# Reading a two-helix binder against a phage tail assembly protein

The target is a phage tail assembly protein, known from marine sediment metagenome data; the sequence may be just one domain of it. The binder is a 93-residue miniprotein. Everything said here about structure or binding comes from computation; none of it has been measured.

Target sequence: MEEIESKVPKLEIDAKNRIVEQTKEIPLIVNGKKTMITIRKLSTGVRNKIRSECSKTTILGGQPQVKVDELEIQEKILAKAIVKAPFEISVEGIKSLPCEVTDYIFEAYTLFAEPTLKKNLE

Starting binder sequence: SILRRIQIYNLKQNKKELEQEIEALKKIIKALEKILEKMKGLTSKKGKKEYKKEKKNLETKKTLLKMTKEDWKEVDEDLKKAQRQLREEERRA

Co-folded model of the target and the binder:
């Protein structure tokens, strides 16, 4: 234990604190049993790519109109952000979940991963 | 294409951030592997519990590295596409 802290570069391994901050465990009840889901933060570029893929701009009568599929964004974000779960981690697996489960996970992700980004964009 | 050049700049910055994250994860994984080798000799109940905890932590970090490399590949492909599009736009001008 002491050897860990003395040999690891300061920046990467004040590690116990910083790595815990990169992931979060959230509980989910599966068949009456508590199971932990692990989520991670996404880079700005990955989030921007997902939003771009789910956004379509059309020109109607010379006026630009932007259509955004927020559900598709949510599903793609979760497929990238979930590290470990008792279900298939993919857009298809996320689509098969009850919406209350998906909403619960996404709310936890947002509170964990995006609070600073939301403030900066406002 | 000014917009294309801005897109390329942002993709390059994102790619660089992902490379830094990958390198940091590789260092952490190597450190954890060394730590786990030293912890194999622990015989106490507390020591064995800590070994299992750190082994799970190592597996999480390996998964994070894999996912971060996949993110890097996607950004790299987007960058190459944007660069090809810029070259085509400059030929037309």
């Amino acid at each position: 234990m002491e050897e860990i802290e003395s040999k690891v570069p300061k920046l990467e391994i004040d590690a116990k604190n910083r790595i815990v901050e990169q992931t979060k465990e959230i509980p989910l009840i599966v068949n009456g049993k508590k199971t932990m889901i692990t989520i991670r933060k996404l880079s700005t570029g990955v989030r921007n790519k997902i939003r771009s893929e789910c956004s379509k701009t059309t020109i109607l009568g010379g006026q630009p109109q932007v259509k955004v599929d927020e559900l598709e964004i949510q599903e793609k974000i979760l497929a990238k952000a979930i590290v470990k779960a008792p279900f298939e981690i993919s857009v298809e697996g996320i689509k098969s979940l009850p919406c209350e489960v998906t909403d619960y996970i996404f709310e936890a992700y947002t509170l964990f991963a995006e609070p600073t980004l939301k403030k900066n964009l406002e | 294409s000014i917009l294309r050049r801005i897109q390329i700049y942002n993709l390059k910055q994102n790619k660089k951030e992902l490379e830094q994250e990958i390198e940091a994860l590789k260092k952490i994984i190597k450190a954890l592997e060394k730590i786990l080798e030293k912890m194999k000799g622990l015989t106490s109940k507390k020591g064995k519990k800590e070994y299992k905890k750190e082994k799970k932590n190592l597996e999480t970090k390996k998964t994070l590295l894999k996912m971060t490399k996949e993110d890097w590949k996607e950004v790299d492909e987007d960058l190459k596409k944007a660069q090809r599009q810029l070259r085509e736009e400059e030929r037309r001008a």

The site on the target is a mixed surface. One helix offers Leu11, Glu12, Ala15, Lys16, Arg18, Ile19 and Gln22. Beside it lie Thr23, Thr38 and Arg40 on strands, the Leu42 to Ser43 loop, and a helix with Thr44, Gly45, Val46 and Lys49. Ala79 and Lys80 lead into a loop of Ile82, Val83 and Lys84. Greasy patches therefore alternate with positive charges, and Glu12 is the negative exception. The binder meets this surface with two helices, called helix 1 and helix 2. The starting design has no modelled pose that can be trusted, so its own contacts cannot be described.

## Around Ser43, Gly45 and Lys84

Q: On helix 2 of the binder, what does Lys56 to Gln do, trading a positive side chain for a neutral one?

A: The calculation sees no real change, and the substitution is not carried forward. In the new model Gln56 makes no lasting contact with the target. With no reliable earlier pose, the contacts cannot say more.

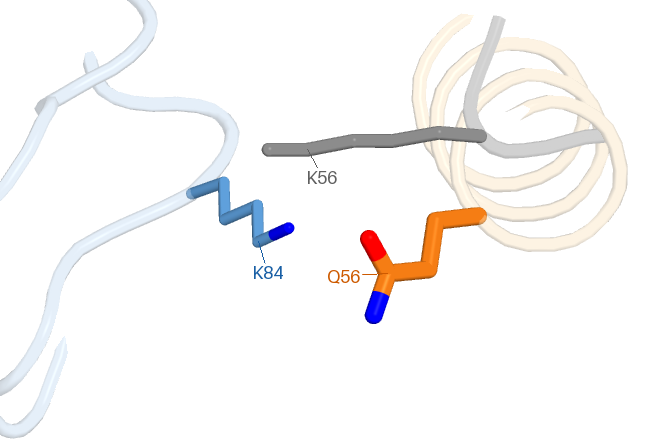
Close-up of Lys56 to Gln near target Lys84, with the old side chain in gray, the new one in orange and the target in blue. Each close-up shows one of several predicted models, with close polar atoms joined by dashes; only those that persist from model to model count as bonds in the text.

Q: What if Asn14 to Gln on helix 1 is paired with Glu50 to Val on helix 2?

A: The pair is predicted to be harmless but no help, so the working design stays as it is. Gln14 rests against the target's Gly45, while Val50 finds no stable partner. The one contact seen is evidently not enough to shift the prediction.

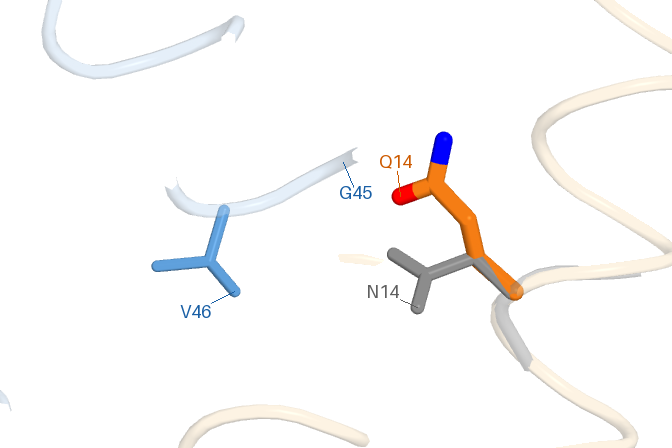
Close-up of Asn14 to Gln beside target Gly45 and Val46.

Q: Position 14 again, now Asn14 to Asp, together with Thr60 to Ile on helix 2. How does this pair fare?

A: It is predicted to improve binding, and both substitutions enter the working design. Asp14 hydrogen-bonds to the target's Ser43 and sits against Gly45. Ile60 makes only light contact with Glu25, Thr38, Val83 and Lys84. A charged acceptor at 14 and a greasier residue at 60 may each contribute, but this step cannot divide the credit.

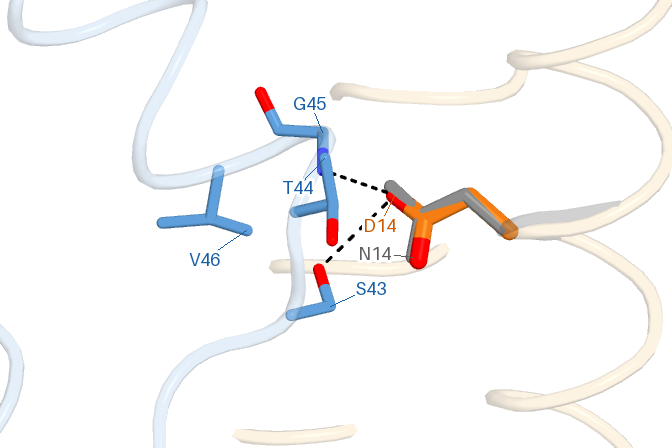
Close-up of Asn14 to Asp near target Ser43, Thr44, Gly45 and Val46.

## The middle of helix 1

Q: Ala31 lies further along helix 1. What does the bulkier Ala31 to Ile bring?

A: Predicted affinity is essentially unchanged, and alanine stays. Ala31 only grazes the target's Glu12, and Ile31 holds no steady contact at all. The added bulk seems to find nothing to grip.

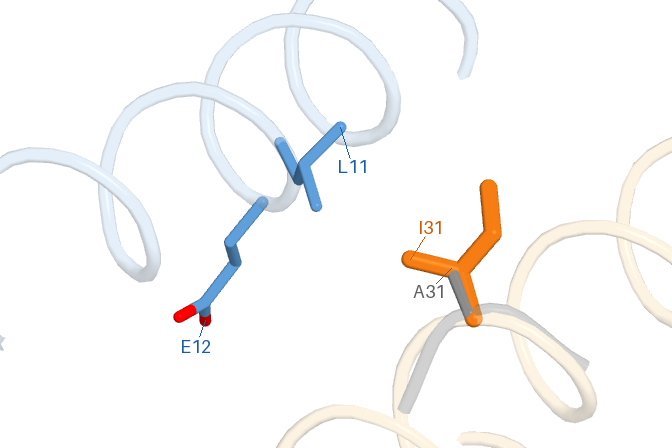
Close-up of Ala31 to Ile near target Leu11 and Glu12.

Q: And Leu25 to Tyr, which puts an aromatic ring with a polar hydroxyl on the same helix?

A: This one is neutral by the calculation, so leucine is kept. Leu25 has no settled target contact at this stage, and Tyr25 just brushes Gln22. Elsewhere, the binder's Leu64 now packs against Val83, yet the prediction does not rise with it.

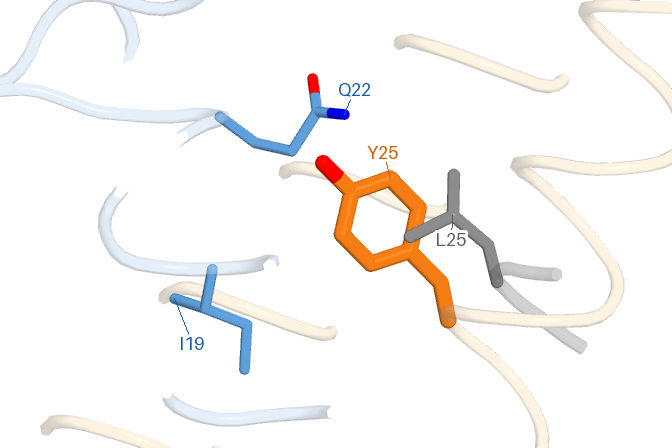
Close-up of Leu25 to Tyr near target Ile19 and Gln22.

## Between Gln22 and the target's lysines

Q: On helix 2, what follows from Ile60 to Val combined with Glu74 to Gln?

A: The pair is strongly disfavored by the calculation and is dropped. Before it, Ile60 lightly touches Glu25, Thr38, Val83 and Lys84, and Glu74 forms a salt bridge with Lys80. Afterward the model offers no dependable pose. Neutral glutamine cannot keep that salt bridge, which may matter, but the two substitutions are not separated here.

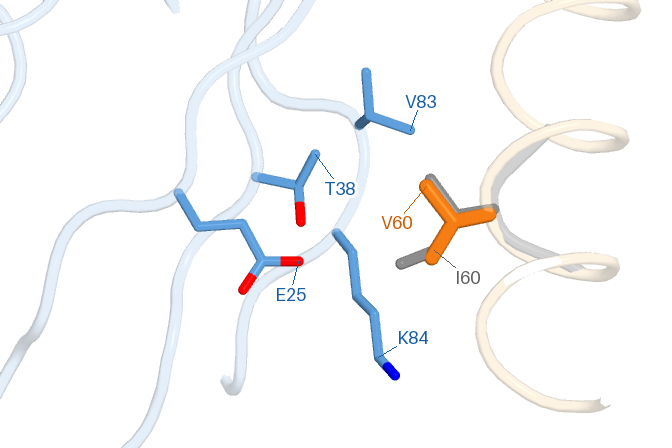
Close-up of Ile60 to Val near target Glu25, Thr38, Val83 and Lys84.

Q: Back on helix 1, what does Glu21 to Gln do, removing a negative charge at nearly constant size?

A: It is predicted to be helpful, and Gln21 joins the working design. The contacts hardly explain why: Glu21 skims the target's Gln22, and Gln21 skims Gln22 and Ile19. As the only substitution in this step, it does earn the credit.

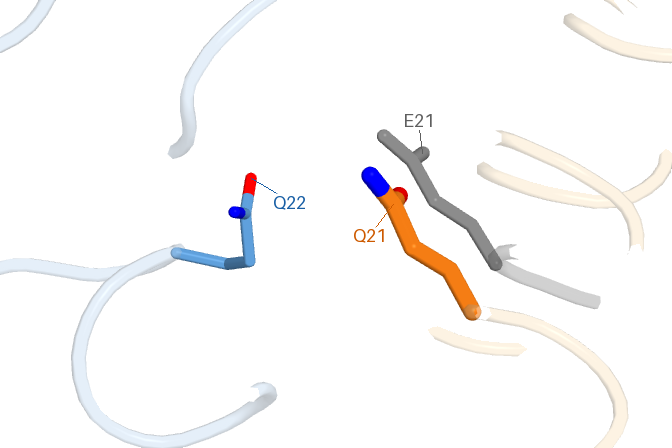
Close-up of Glu21 to Gln beside target Gln22.

Q: What happens when Glu74 to Pro and Asp78 to Asn arrive together on helix 2?

A: The modelled interaction gets much weaker, and neither is kept. Glu74 had paired with Lys80, and Asp78 had both packed on Lys49 and formed a salt bridge with it. With the pair in place, no pose can be relied on. Proline tends to disrupt helices, a likely part of the trouble, though the loss of charge at 78 is mixed in.

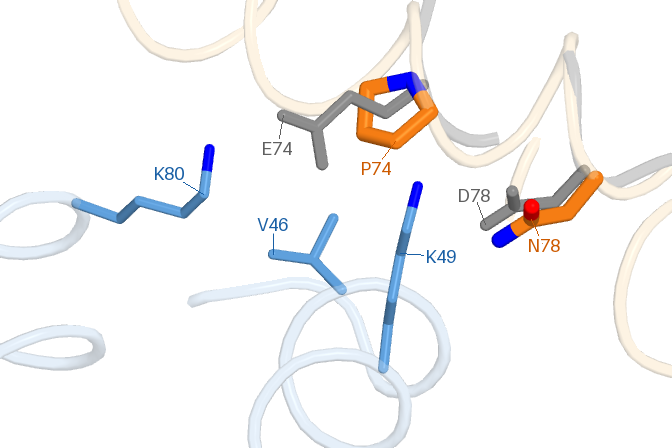
Close-up of Glu74 to Pro and Asp78 to Asn near target Val46, Lys49 and Lys80.

Q: Ile28 to Tyr on helix 1 comes with Asp71 to Gln on helix 2. What is the result?

A: Predicted affinity is far lower, and the working design stands. Ile28 had packed against Ala15, Lys16 and Ile19, while Asp71 had bridged to Arg40 and leaned on Val46. The confident pose is lost, and this step alone cannot say which substitution is responsible.

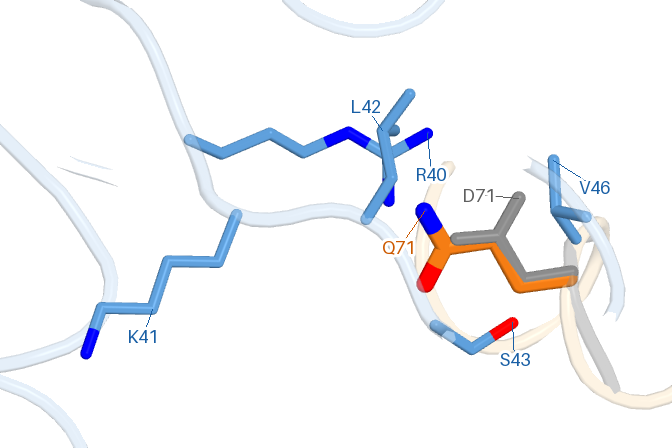
Close-up of Asp71 to Gln near target Arg40, Lys41, Leu42, Ser43 and Val46.

Q: What about Lys38 to Gln on helix 1 with Asp78 to Asn on helix 2?

A: Together they are predicted to impair binding, and both are left out. Position 38 has no lasting target contact in either form. Asp78, however, gives up its salt bridge with Lys49, and Asn78 merely grazes that lysine. Losing the charge is the likelier cause, but the pairing leaves room for doubt.

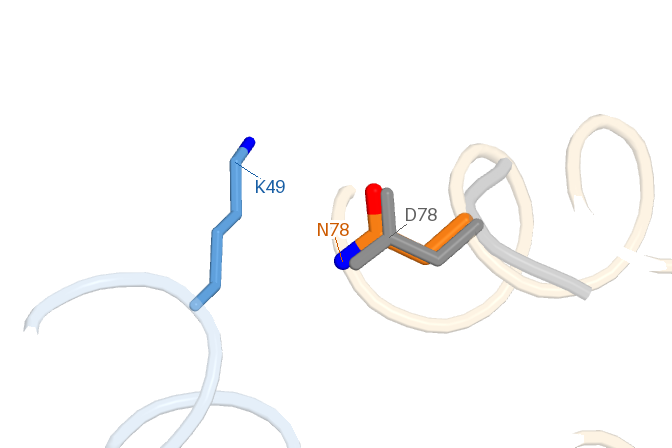
Close-up of Asp78 to Asn beside target Lys49.

Q: Asp71 to Gln now stands alone. What does it do by itself?

A: It is predicted to be very harmful, and aspartate remains. Asp71's salt bridge with Arg40 and its packing on Val46 can no longer be seen, because the model loses its confident pose. Glutamine is similar in polarity but uncharged, so the missing negative charge opposite Arg40 is the probable reason.

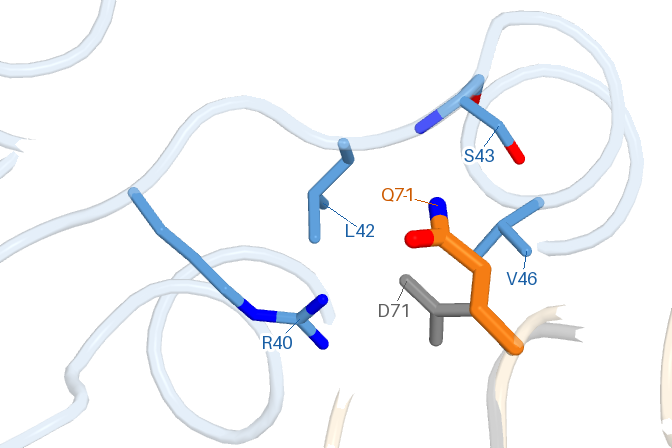
Close-up of Asp71 to Gln near target Arg40, Leu42, Ser43 and Val46.

## The Val83 edge and its neighbors

Q: Leu42 to Lys, in the loop between the binder's helices, is joined by Ile60 to Val. How do they do?

A: The calculation rates them level with the working design, which is left alone. Residue 42 has no steady target contact before or after. Ile60 packs on Lys84, whereas Val60 lightly touches Thr38, Val83 and Lys84. Valine is still greasy and only a little smaller, which may be why it is tolerated here.

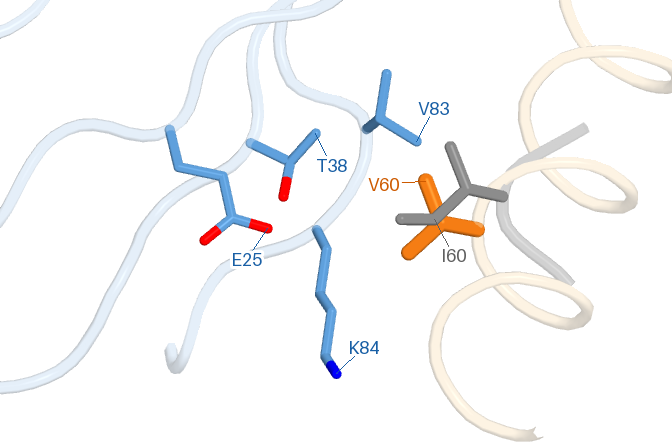
Close-up of Ile60 to Val near target Glu25, Thr38, Val83 and Lys84.

Q: What do Ile35 to Lys on helix 1 and Thr63 to Ile on helix 2 do as a pair?

A: No net effect is predicted, and neither is adopted. Ile35 gives up its packing on Val8 and Leu11, while residue 63 packs on Val83 in both forms. The binder also shifts, and contacts from Leu25 and Lys61 to Ile19 and from Ile28 to Ala15 disappear. Why the prediction holds level despite these losses is unclear.

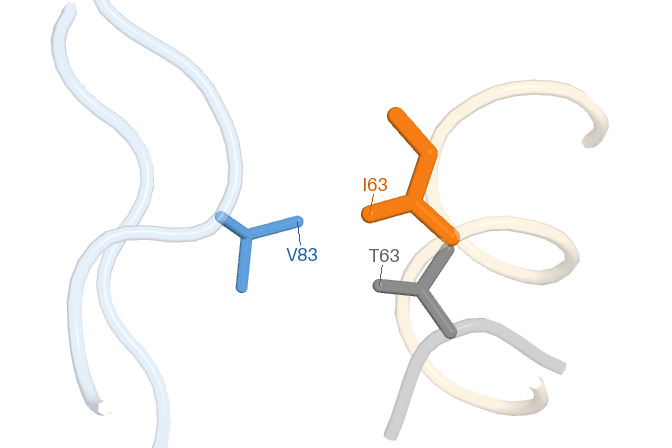
Close-up of Thr63 to Ile beside target Val83.

Q: Glu74 to Leu replaces a charge with a greasy side chain on helix 2. What is the verdict?

A: It is favored by the calculation, and Leu74 is carried forward. The salt bridge with Lys80 goes, and Leu74 packs on Lys49 instead. Tested alone, the substitution shows that the charge at 74 is dispensable in the model; a nonpolar side chain can apparently pack along the lysine's carbon chain.

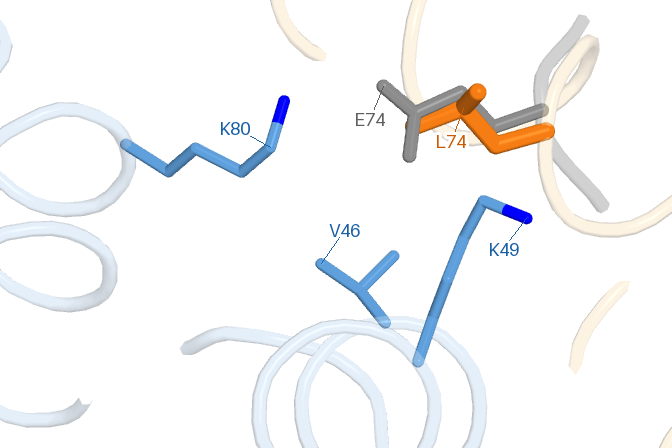
Close-up of Glu74 to Leu near target Val46, Lys49 and Lys80.

Q: Two residues shrink or turn polar: Ala24 to Ser on helix 1 and Ile60 to Ala on helix 2. What comes of it?

A: The modelled interaction weakens drastically, and the pair is rejected. Ala24 had packed on Ile19 and Ile60 on Lys84, but no trustworthy pose survives. Reduced greasy contact is a plausible cause, with the shares of the two positions unknown.

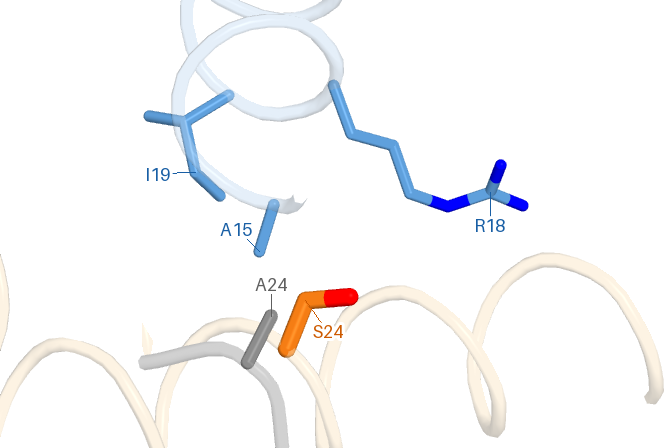
Close-up of Ala24 to Ser near target Ala15, Arg18 and Ile19.

## Helix 1, from Gly45 to Ala15

Q: What if Asp14 returns to Asn while Lys56 to Glu places a negative charge on helix 2?

A: This combination is predicted to be harmful, so Asp14 and Lys56 stay. Asp14's side chain hydrogen-bonds to the backbone of Gly45; Asn14 bonds to Ser43 instead. Glu56 gains a salt bridge with Lys84, which evidently does not make up the difference. Loss of the charge at 14 may be to blame, but the step does not isolate it.

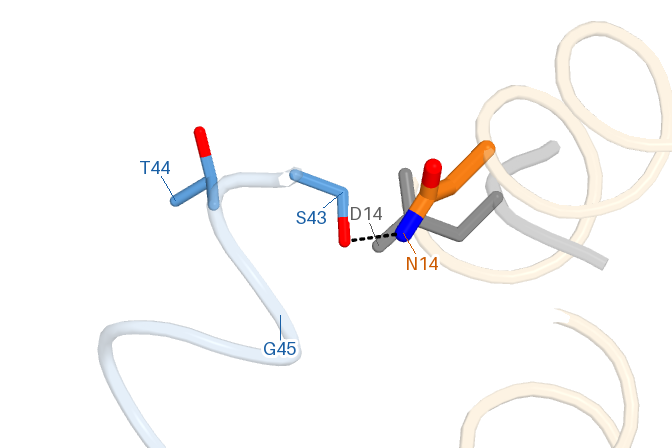
Close-up of Asp14 to Asn near target Ser43, Thr44 and Gly45.

Q: Lys27 to Ile and Met39 to Leu both fall on helix 1. What do they do together?

A: Predicted affinity is much higher, and both are taken up. Lys27 had no stable target contact, while Ile27 packs on Glu12 and Ala15. Residue 39 touches nothing steadily in either form. Gln20 also comes to pack on Arg18, and Leu64 on Val83. The new greasy contact at 27 probably helps, though Met39 to Leu cannot be ruled out as a contributor.

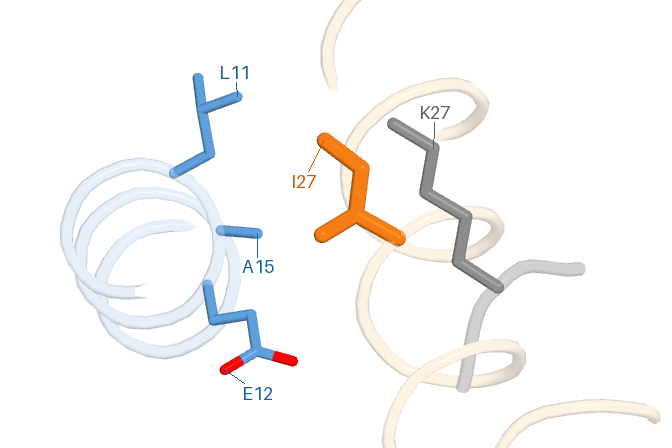
Close-up of Lys27 to Ile near target Leu11, Glu12 and Ala15.

## The complete interface

That last working design is the best of the series, and its predicted binding is far stronger than the start's. It carries Asp14, Gln21, Ile27, Leu39, Ile60 and Leu74, and its modelled interface is confident.

Final binder sequence: SILRRIQIYNLKQDKKELEQQIEALKIIIKALEKILEKLKGLTSKKGKKEYKKEKKNLEIKKTLLKMTKEDWKLVDEDLKKAQRQLREEERRA

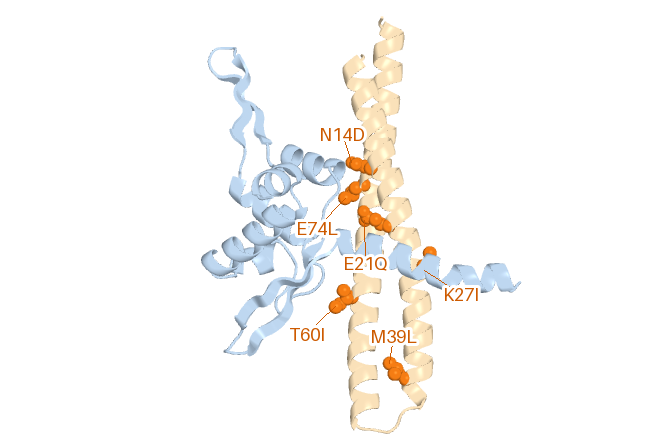
The whole final complex, with the target in pale blue, the binder in pale orange and the side chains that differ from the start as orange spheres.

## What this target wants from a binder

The predictions favor a greasy stripe on helix 1: Ala24, Leu25, Ile27, Ile28 and Ala31 lie along the target's Glu12, Ala15, Lys16 and Ile19. On helix 2, Ile60, Thr63, Leu64 and Met67 cover Val83 and its surroundings. Position 60 seems to want a nonpolar side chain of some size, since valine passes in one pairing, while alanine appears only in a pair that fails badly.

Around that stripe, negative charges should meet the target's positive ones. Asp71 opposite Arg40 is the clearest case, because its loss alone is predicted to be severe. Asp78 opposite Lys49 looks valuable too, and Asp14 at Gly45 probably is, but both were tested only in company. Glu17 pairs with Arg18 in the final model and was never varied.

Charge is not welcome everywhere. Gln21 is preferred to glutamate, and Leu74 to glutamate despite the salt bridge it gives up. Leu74 has no listed contact in the final model, so its benefit there is not fully explained. Proline or glutamine at 74 is best avoided, with the caution that each was tried only alongside another substitution. Positions 25 and 31 look forgiving: tyrosine and isoleucine, respectively, leave the prediction about where it was.